# Side-chain swaps in a minibinder against a DUF6455 protein

The starting design was a 63-residue minibinder with three helices, modelled against a DUF6455 domain-containing protein from Rhodobacterales.

Target sequence: MTTSLFETTIGAFEERMALRRKMLNVTGVTLPKRRIPKDVEDKIRDTIINCYECKSGETCASWLATAEDGVPPPAFCPNRDTILRLKADGYTQEPGA

Starting design: SKIIKKFKYKLAKLFAREMGIDFDEEEESEEEEEEVVEKIVKAMGPKERKLFNKPVREFKKLL

The predicted pose of the binder on its target:
């Protein structure tokens, strides 16, 4: 049935986006809900592309399973530089939200 | 085909939600669904469109 292929293809995208969101969360990237500057929006879109194309998904999932909050992004992650730049620009997790 | 249009619609909504692209969720016809897909794709950049089109082509090959 073509519905199974439909769900499998859609699920692959969703799985990579879940890894992306968890990586951003664990490494301490937090974005405002509104008024995101264009350059930040472009960086977010780059992280989506990088995770979807990433060939290290198994390594990423394993690393995230044991990662502690606040750790720096790992060397294998294609978003490492982007995460570090976002944090340097002040897009860090804040308590009490 | 109808199944391909439904696949594109579902995929486009997932991309838009992840990318922060606004779209109208009140579609009741295939024409309205196609208009939503076109609006979302128009808001994408070239790299994002390439990423969107690849699974569409692969899905078509497997039908």
């Amino acid at each position: 049935m073509t519905t199974s292929l439909f769900e499998t293809t859609i699920g692959a995208f969703e799985e990579r986006m879940a890894l992306r969101r968890k990586m951003l969360n664990v490494t301490g990237v937090t974005l405002p809900k509104r008024r995101i500057p264009k350059d930040v929006e472009d960086k977010i879109r780059d992280t989506i592309i990088n995770c979807y194309e990433c060939k290290s998904g198994e390594t990423c999932a394993s690393w995230l399973a044991t990662a502690e909050d606040g750790v720096p992004p790992p060397a294998f992650c294609p978003n490492r530089d982007t995460i570090l730049r976002l944090k340097a620009d002040g897009y860090t997790q804040e308590p009490g939200a | 085909s109808k199944i391909i249009k439904k696949f594109k619609y579902k995929l486009a909504k997932l991309f838009a939600r992840e990318m922060g692209i606004d779209f109208d969720e009140e579609e009741e016809s295939e024409e309205e669904e196609e208009e939503v897909v076109e609006k979302i794709v128009k808001a994408m950049g070239p790299k994002e469109r390439k990423l969107f089109n690849k699974p569409v082509r692969e899905f078509k090959k497997l039908l």

Every structure and outcome here reflects how a prediction model saw the interface, and none was measured in a lab.

The binder's first helix lay along a mostly helical surface. Binder F7, K10, L11, L14 and F15 covered a largely hydrophobic strip formed by target F6, T9, I10, F13 and E14. Further along, binder E18 paired with target R20 and R21, while binder M19, I21, A43 and E48 gathered around target R45. From the third helix, binder L51 reached target I49, Y52 and E53, and binder F59 and L62 met target L5.

Each round applied one or more swaps to the parent sequence, meaning the best design up to that point.

## Round 1: D24N

Binder D24 sat in a loop, with no lasting contact with the target. Swapping it for asparagine was predicted to be neutral. N24 was equally uninvolved, which probably explains why losing the charge mattered little. The starting design remained the parent sequence.

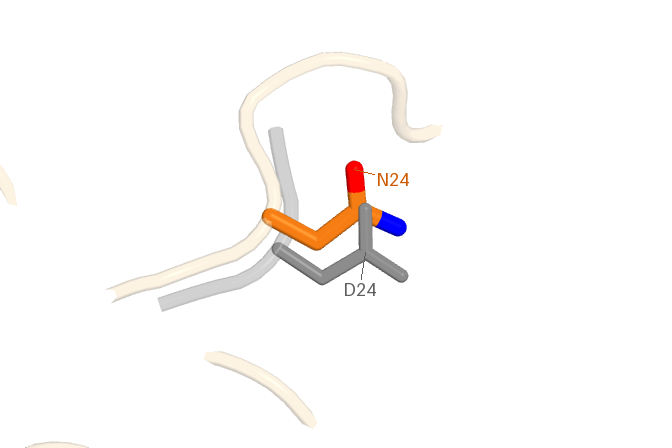
D24N, with the old side chain in gray and the new in orange; target residues, blue in close-ups, are too distant to appear here. Throughout, dashed lines are the polar contacts of just the one model drawn; a bond that most other predictions lack is treated as absent in the text.

## Round 2: F15A, E18D and M19L

These swaps all fell in the first helix. Binder F15 had rested on target F13, and binder M19 on target R45 and I48. Binder E18 had lain against target M17, R20 and I48, forming salt bridges with R20 and R21.

The variant ranked worse and was dropped. It could not be placed on the target with confidence, so its contacts were unknown. Losing an aromatic ring and shortening an acid could both have hurt, but their effects could not be separated.

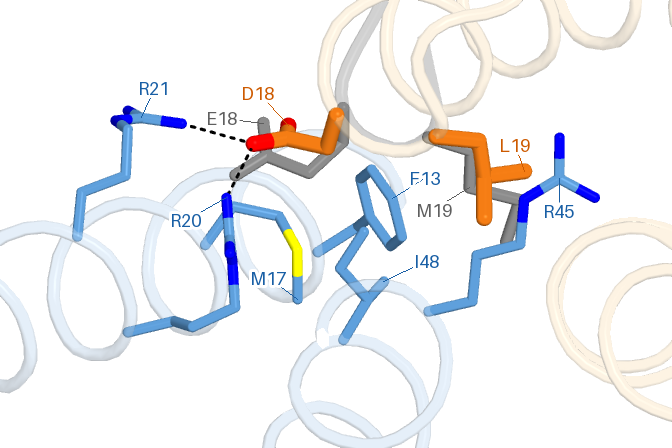
E18D and M19L, with target F13, M17, R20, R21, R45 and I48.

## Round 3: K10E, E58F and L62H

Binder K10, in the first helix, had touched target F6 and I10. In the third helix, binder E58 had no regular partner and binder L62 leaned on target L5.

Computed binding went up sharply, and all three swaps entered the parent sequence. Binder E10 still met target F6, now joined by binder K6, while binder F58 and H62 both lay against target L5. Replacing an idle acid with a ring that covered a leucine was a plausible source of the gain, though no swap was tested alone here.

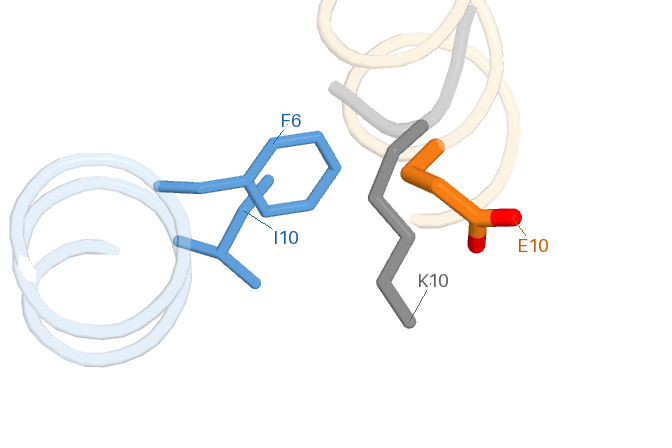
K10E beside target F6 and I10.

## Round 4: K54N

Binder K54, in the third helix, formed a salt bridge with target E53. Asparagine in its place was predicted to diminish binding, so lysine stayed. The shorter, uncharged N54 found no partner, and the missing bridge was a likely cost. Binder K6 and E10 also lost target F6, and binder L63 lost target T2.

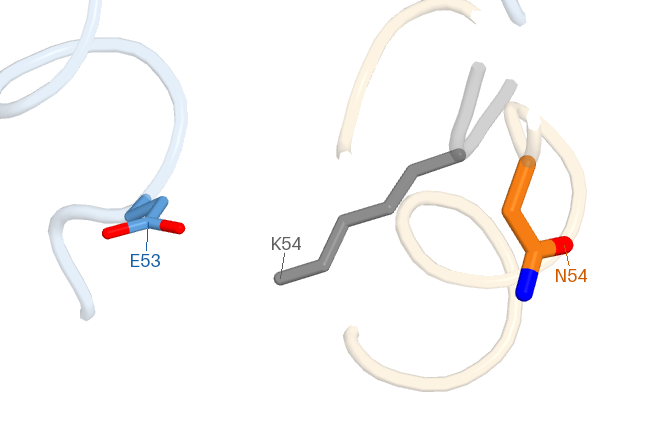
K54N and target E53.

## Round 5: P55E

Binder P55 sat in the third helix against target Y52. With glutamate there, the design ranked about the same and was not adopted. E55 kept that contact and added a hydrogen bond to the tyrosine, while binder K47 gained a salt bridge with target D46. Losses may have offset these gains, since binder F7 left target I10 and binder L51 left target E53.

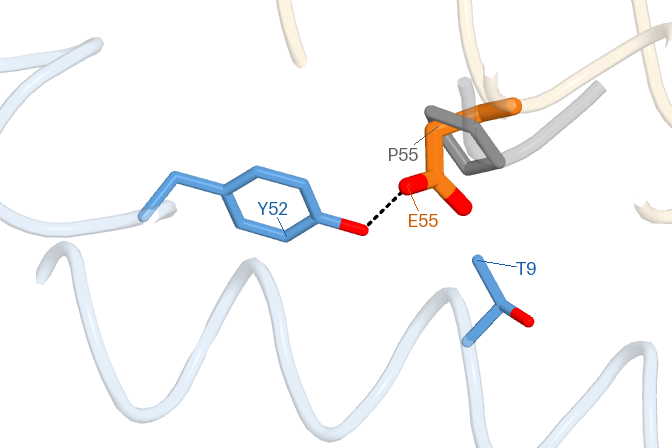
P55E near target T9 and Y52.

## Round 6: I21M

Binder I21, a loop residue that only grazed target R45, became methionine. The variant was predicted to bind far worse and was discarded. M21 grazed the same arginine, but the backbone hydrogen bond from binder A43 to target R45 disappeared. The branched isoleucine may have supported the local shape that positioned this bond.

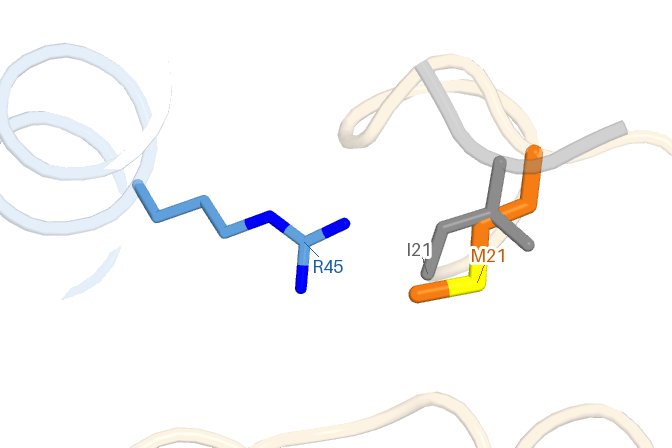
I21M next to target R45.

## Round 7: E18Y

Tyrosine replaced binder E18, the first-helix acid that bridged target R20 and R21 and touched target M17 and I48. Computed binding went down steeply, and glutamate was retained.

Y18 lay against target F13 and M17, with neither salt bridge. Binder I3 and K6 also lost target F6, and binder L51 lost target E53. A neutral ring apparently could not substitute for a negative charge beside the arginines.

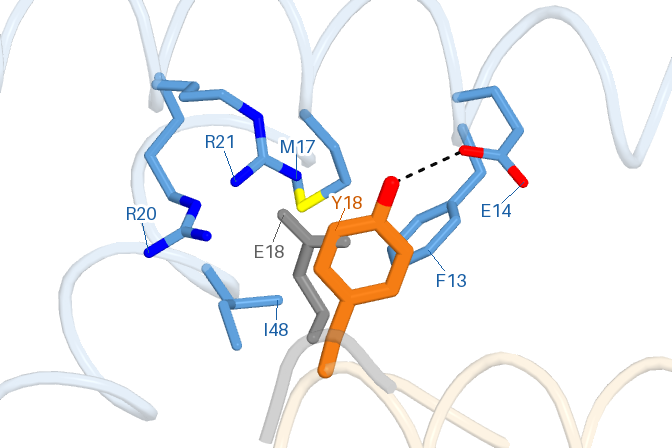
E18Y among target F13, E14, M17, R20, R21 and I48.

## Round 8: H62F

Binder H62, which met target L5 from the end of the third helix, was swapped for phenylalanine. This ranked worse, leaving the parent sequence unchanged. F62 touched the same leucine, so the contacts did not explain the decline.

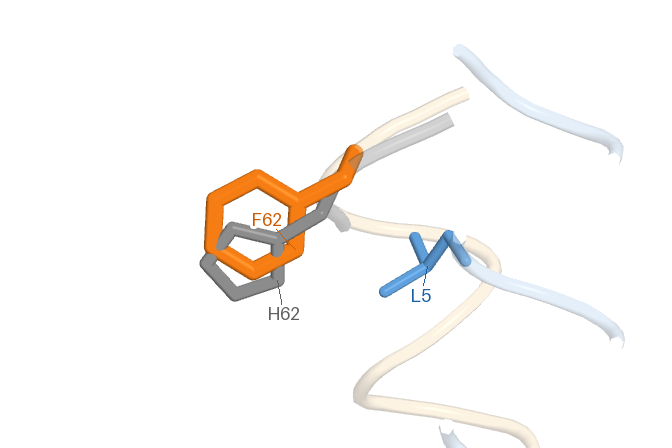
H62F beside target L5.

## Round 9: F59S

Binder F59 covered target L5 and F6 from the third helix. The swap to serine was predicted to be strongly deleterious and was not kept.

S59 made no consistent contact. Although binder I4 picked up target F6, binder K6 and E10 lost it, and binder L63 lost target T2. The large ring had probably seated this end of the binder on a hydrophobic patch that a small polar side chain could not cover.

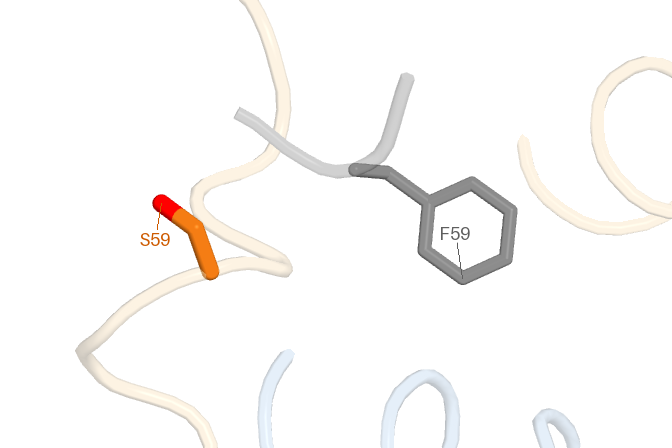
F59S, with the old binder overlaid on the new pose and no target residue near enough to draw.

## Round 10: I3F, L51G and H62I

Binder I3, in the first helix, had touched target F6. In the third, binder L51 had nestled against target I49, Y52 and E53, and binder H62 against target L5. Together the swaps ranked far worse, and none was carried forward.

Binder F3 met target T2 instead, G51 only brushed the leucine's former partners, and I62 stayed on target L5. Binder K47 gained a bridge to target D46. Glycine was a reasonable suspect, because it removes the side chain and tends to destabilize helices, but the other swaps may have contributed.

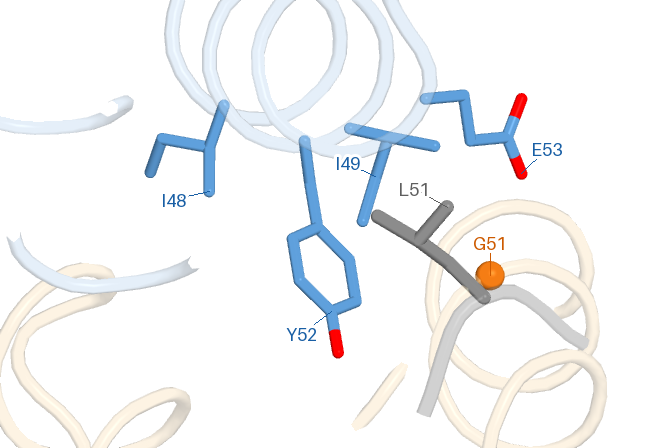
L51G with target I48, I49, Y52 and E53.

## Round 11: P55N

Binder P55, resting on target Y52, was changed to asparagine. The design was predicted to bind worse and was set aside. N55 hydrogen-bonded to the tyrosine but no longer packed against it. Binder K47 gained its bridge to target D46, and binder L51 lost target E53. Since glutamate had kept the packing and been neutral, covering the tyrosine seemed to matter more than hydrogen-bonding to it.

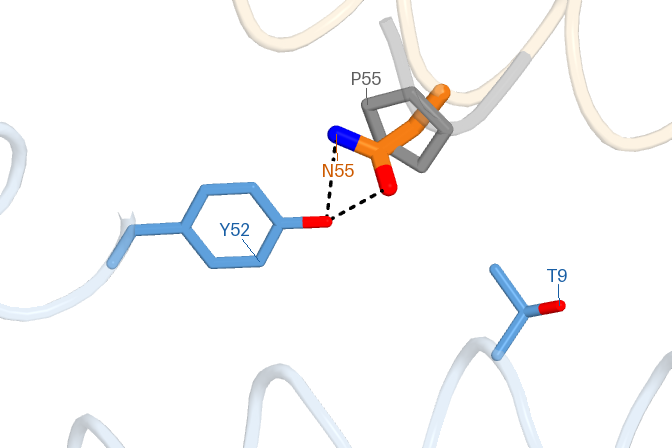
P55N near target T9 and Y52.

## Round 12: M19L

Binder M19, which lay against target R45 and I48 at the end of the first helix, became leucine, this time as a lone swap. Computed binding went down, so methionine stayed. L19 had the same partners, leaving no clear explanation in the contacts. Perhaps the longer, more flexible methionine fitted between them better.

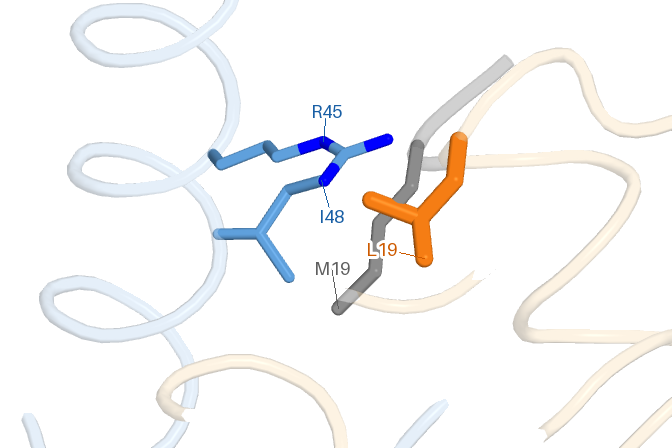
M19L with target R45 and I48.

## Round 13: M44Q

Binder M44 sat in a loop, in marginal contact with target R45. Glutamine there was predicted to diminish binding greatly, and the swap was dropped. No reliable placement of the binder emerged, so the cause was uncertain. Methionine may have supported the binder's own fold in a way that a polar amide could not.

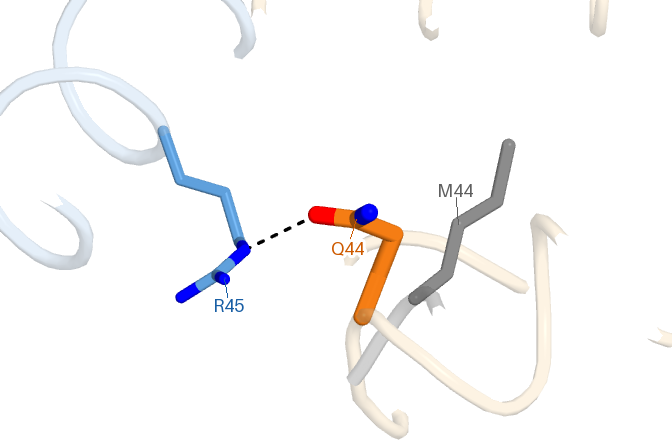
M44Q and target R45.

## Round 14: F58M

Methionine replaced binder F58, a third-helix neighbor of target L5. The variant ranked worse, and the parent sequence kept its phenylalanine. M58 had no stable hold on the target, although binder K47 gained the bridge to target D46. This suggested that the broad ring supplied useful packing and had contributed to the gain in round 3.

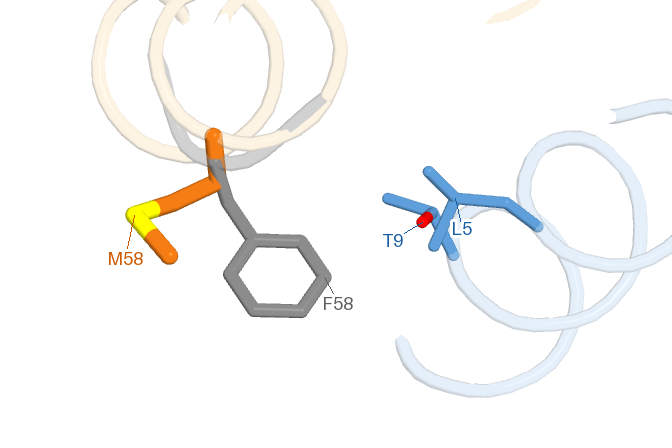
F58M near target L5 and T9.

## Round 15: L14H

Binder L14 lay in the first helix against target I10, F13 and E14. Swapping it for histidine was predicted to boost binding, and this became the parent sequence.

H14 kept those contacts and added a hydrogen bond to target E14. Histidine probably suited this border between hydrophobic and charged surface because its ring can both pack and donate a hydrogen bond. Binder E18 also gained contact with target F13. The improvement came even though binder E18 now sat near the like-charged target E14 and binder L11 lost target I10.

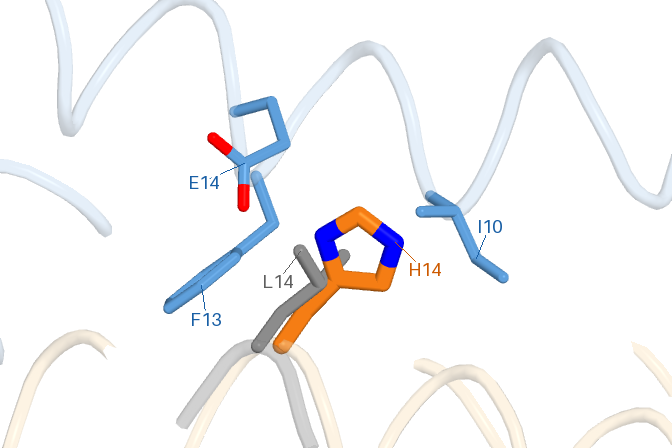
L14H with target I10, F13 and E14.

## Round 16: A43E

Binder A43, in the second helix, made a backbone hydrogen bond to target R45. With glutamate in its place, computed binding was essentially unchanged, and alanine was retained. E43 made the same bond, as might be expected of an interaction that did not use the binder's side chain.

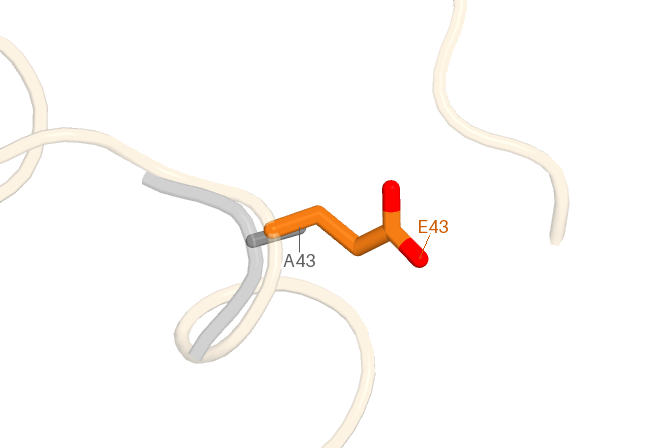
A43E, with no target residue close enough to be shown.

## Round 17: P55I

Binder P55, still against target Y52, was swapped for isoleucine. The design ranked far better and became the parent sequence.

I55 also packed against the tyrosine. Binder L11 regained target I10, and binder E48 formed a salt bridge with target R45. Meanwhile, binder E18 stopped packing against target R20, and binder L51 and K54 lost their interactions with target E53.

Of the replacements tried here, only isoleucine was nonpolar, and it probably offered the aromatic ring a better surface. Removing proline may also have eased the helix, but the glutamate and asparagine results suggested that this alone was insufficient.

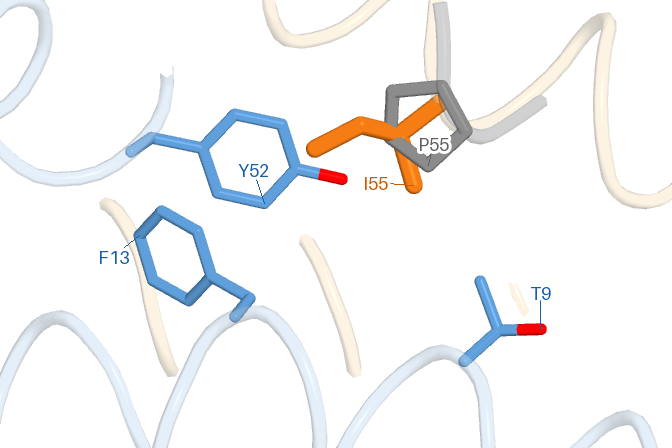
P55I among target T9, F13 and Y52.

## Round 18: K6M, F7L and L51W

In the first helix, binder K6 had touched target F6, and binder F7 had covered target F6, T9 and I10. In the third, binder L51 had rested on target I49 and Y52. The combination was predicted to be highly deleterious and was discarded.

Binder M6 only skimmed target F6, L7 kept the old ring's partners, and W51 spread across target F13, I49, Y52 and E53. Binder E10, F15 and E18 gained contacts, while binder H62 lost target L5. Bulky tryptophan may have shifted the fit, or leucine may have covered less than phenylalanine had, but no single swap could be blamed.

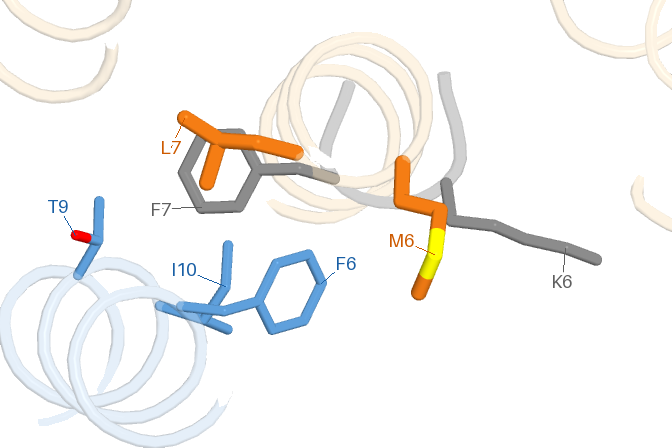
F7L and K6M with target F6, T9 and I10.

## The final design

The best design was the one from round 17, carrying K10E, L14H, P55I, E58F and L62H. It ranked far better than the start, and its interface was predicted with confidence.

Final sequence: SKIIKKFKYELAKHFAREMGIDFDEEEESEEEEEEVVEKIVKAMGPKERKLFNKIVRFFKKHL

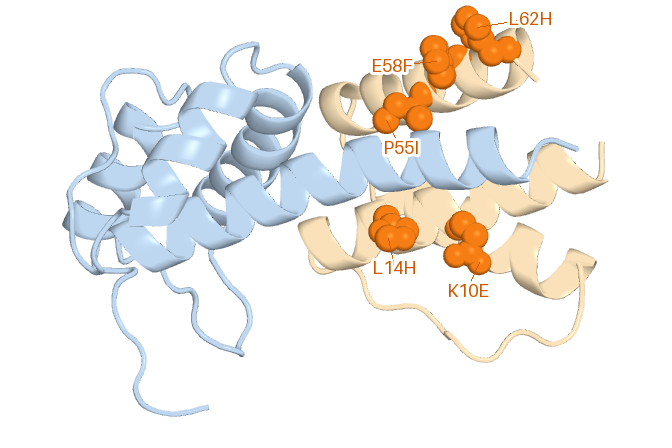
The final complex, with the target in pale blue, the binder in pale orange and side chains that differ from the start as orange spheres.

## What this target wants from a binder

The predictions favored broad cover for the strip running from target L5 to F13. Binder F7, L11 and F15 lay along it, though none was tested alone. Single swaps supported aromatic rings at binder 59 and at 58, which finished against target T9. At binder 62, histidine was preferred to phenylalanine. Around target I49 and Y52, the predictions favored medium-sized hydrophobic side chains: isoleucine at binder 55 and, less certainly, leucine at 51.

Polar groups were favored where they had particular partners: histidine at binder 14 for target E14, and glutamate at binder 18 for target R20 and R21. Target R45 was held by binder M19, E48 and the backbone of A43. Lysine was preferred to asparagine at binder 54, although its salt bridge was absent from the final model.

The predictions argued against giving up the rings at binder 58 and 59, replacing the acid at 18 with a ring, putting leucine at 19, or trading packing for a hydrogen bond at 55. They also favored leaving binder I21 and M44 alone, since these loop residues hardly met the target, yet the swap tried at each sharply lowered computed binding.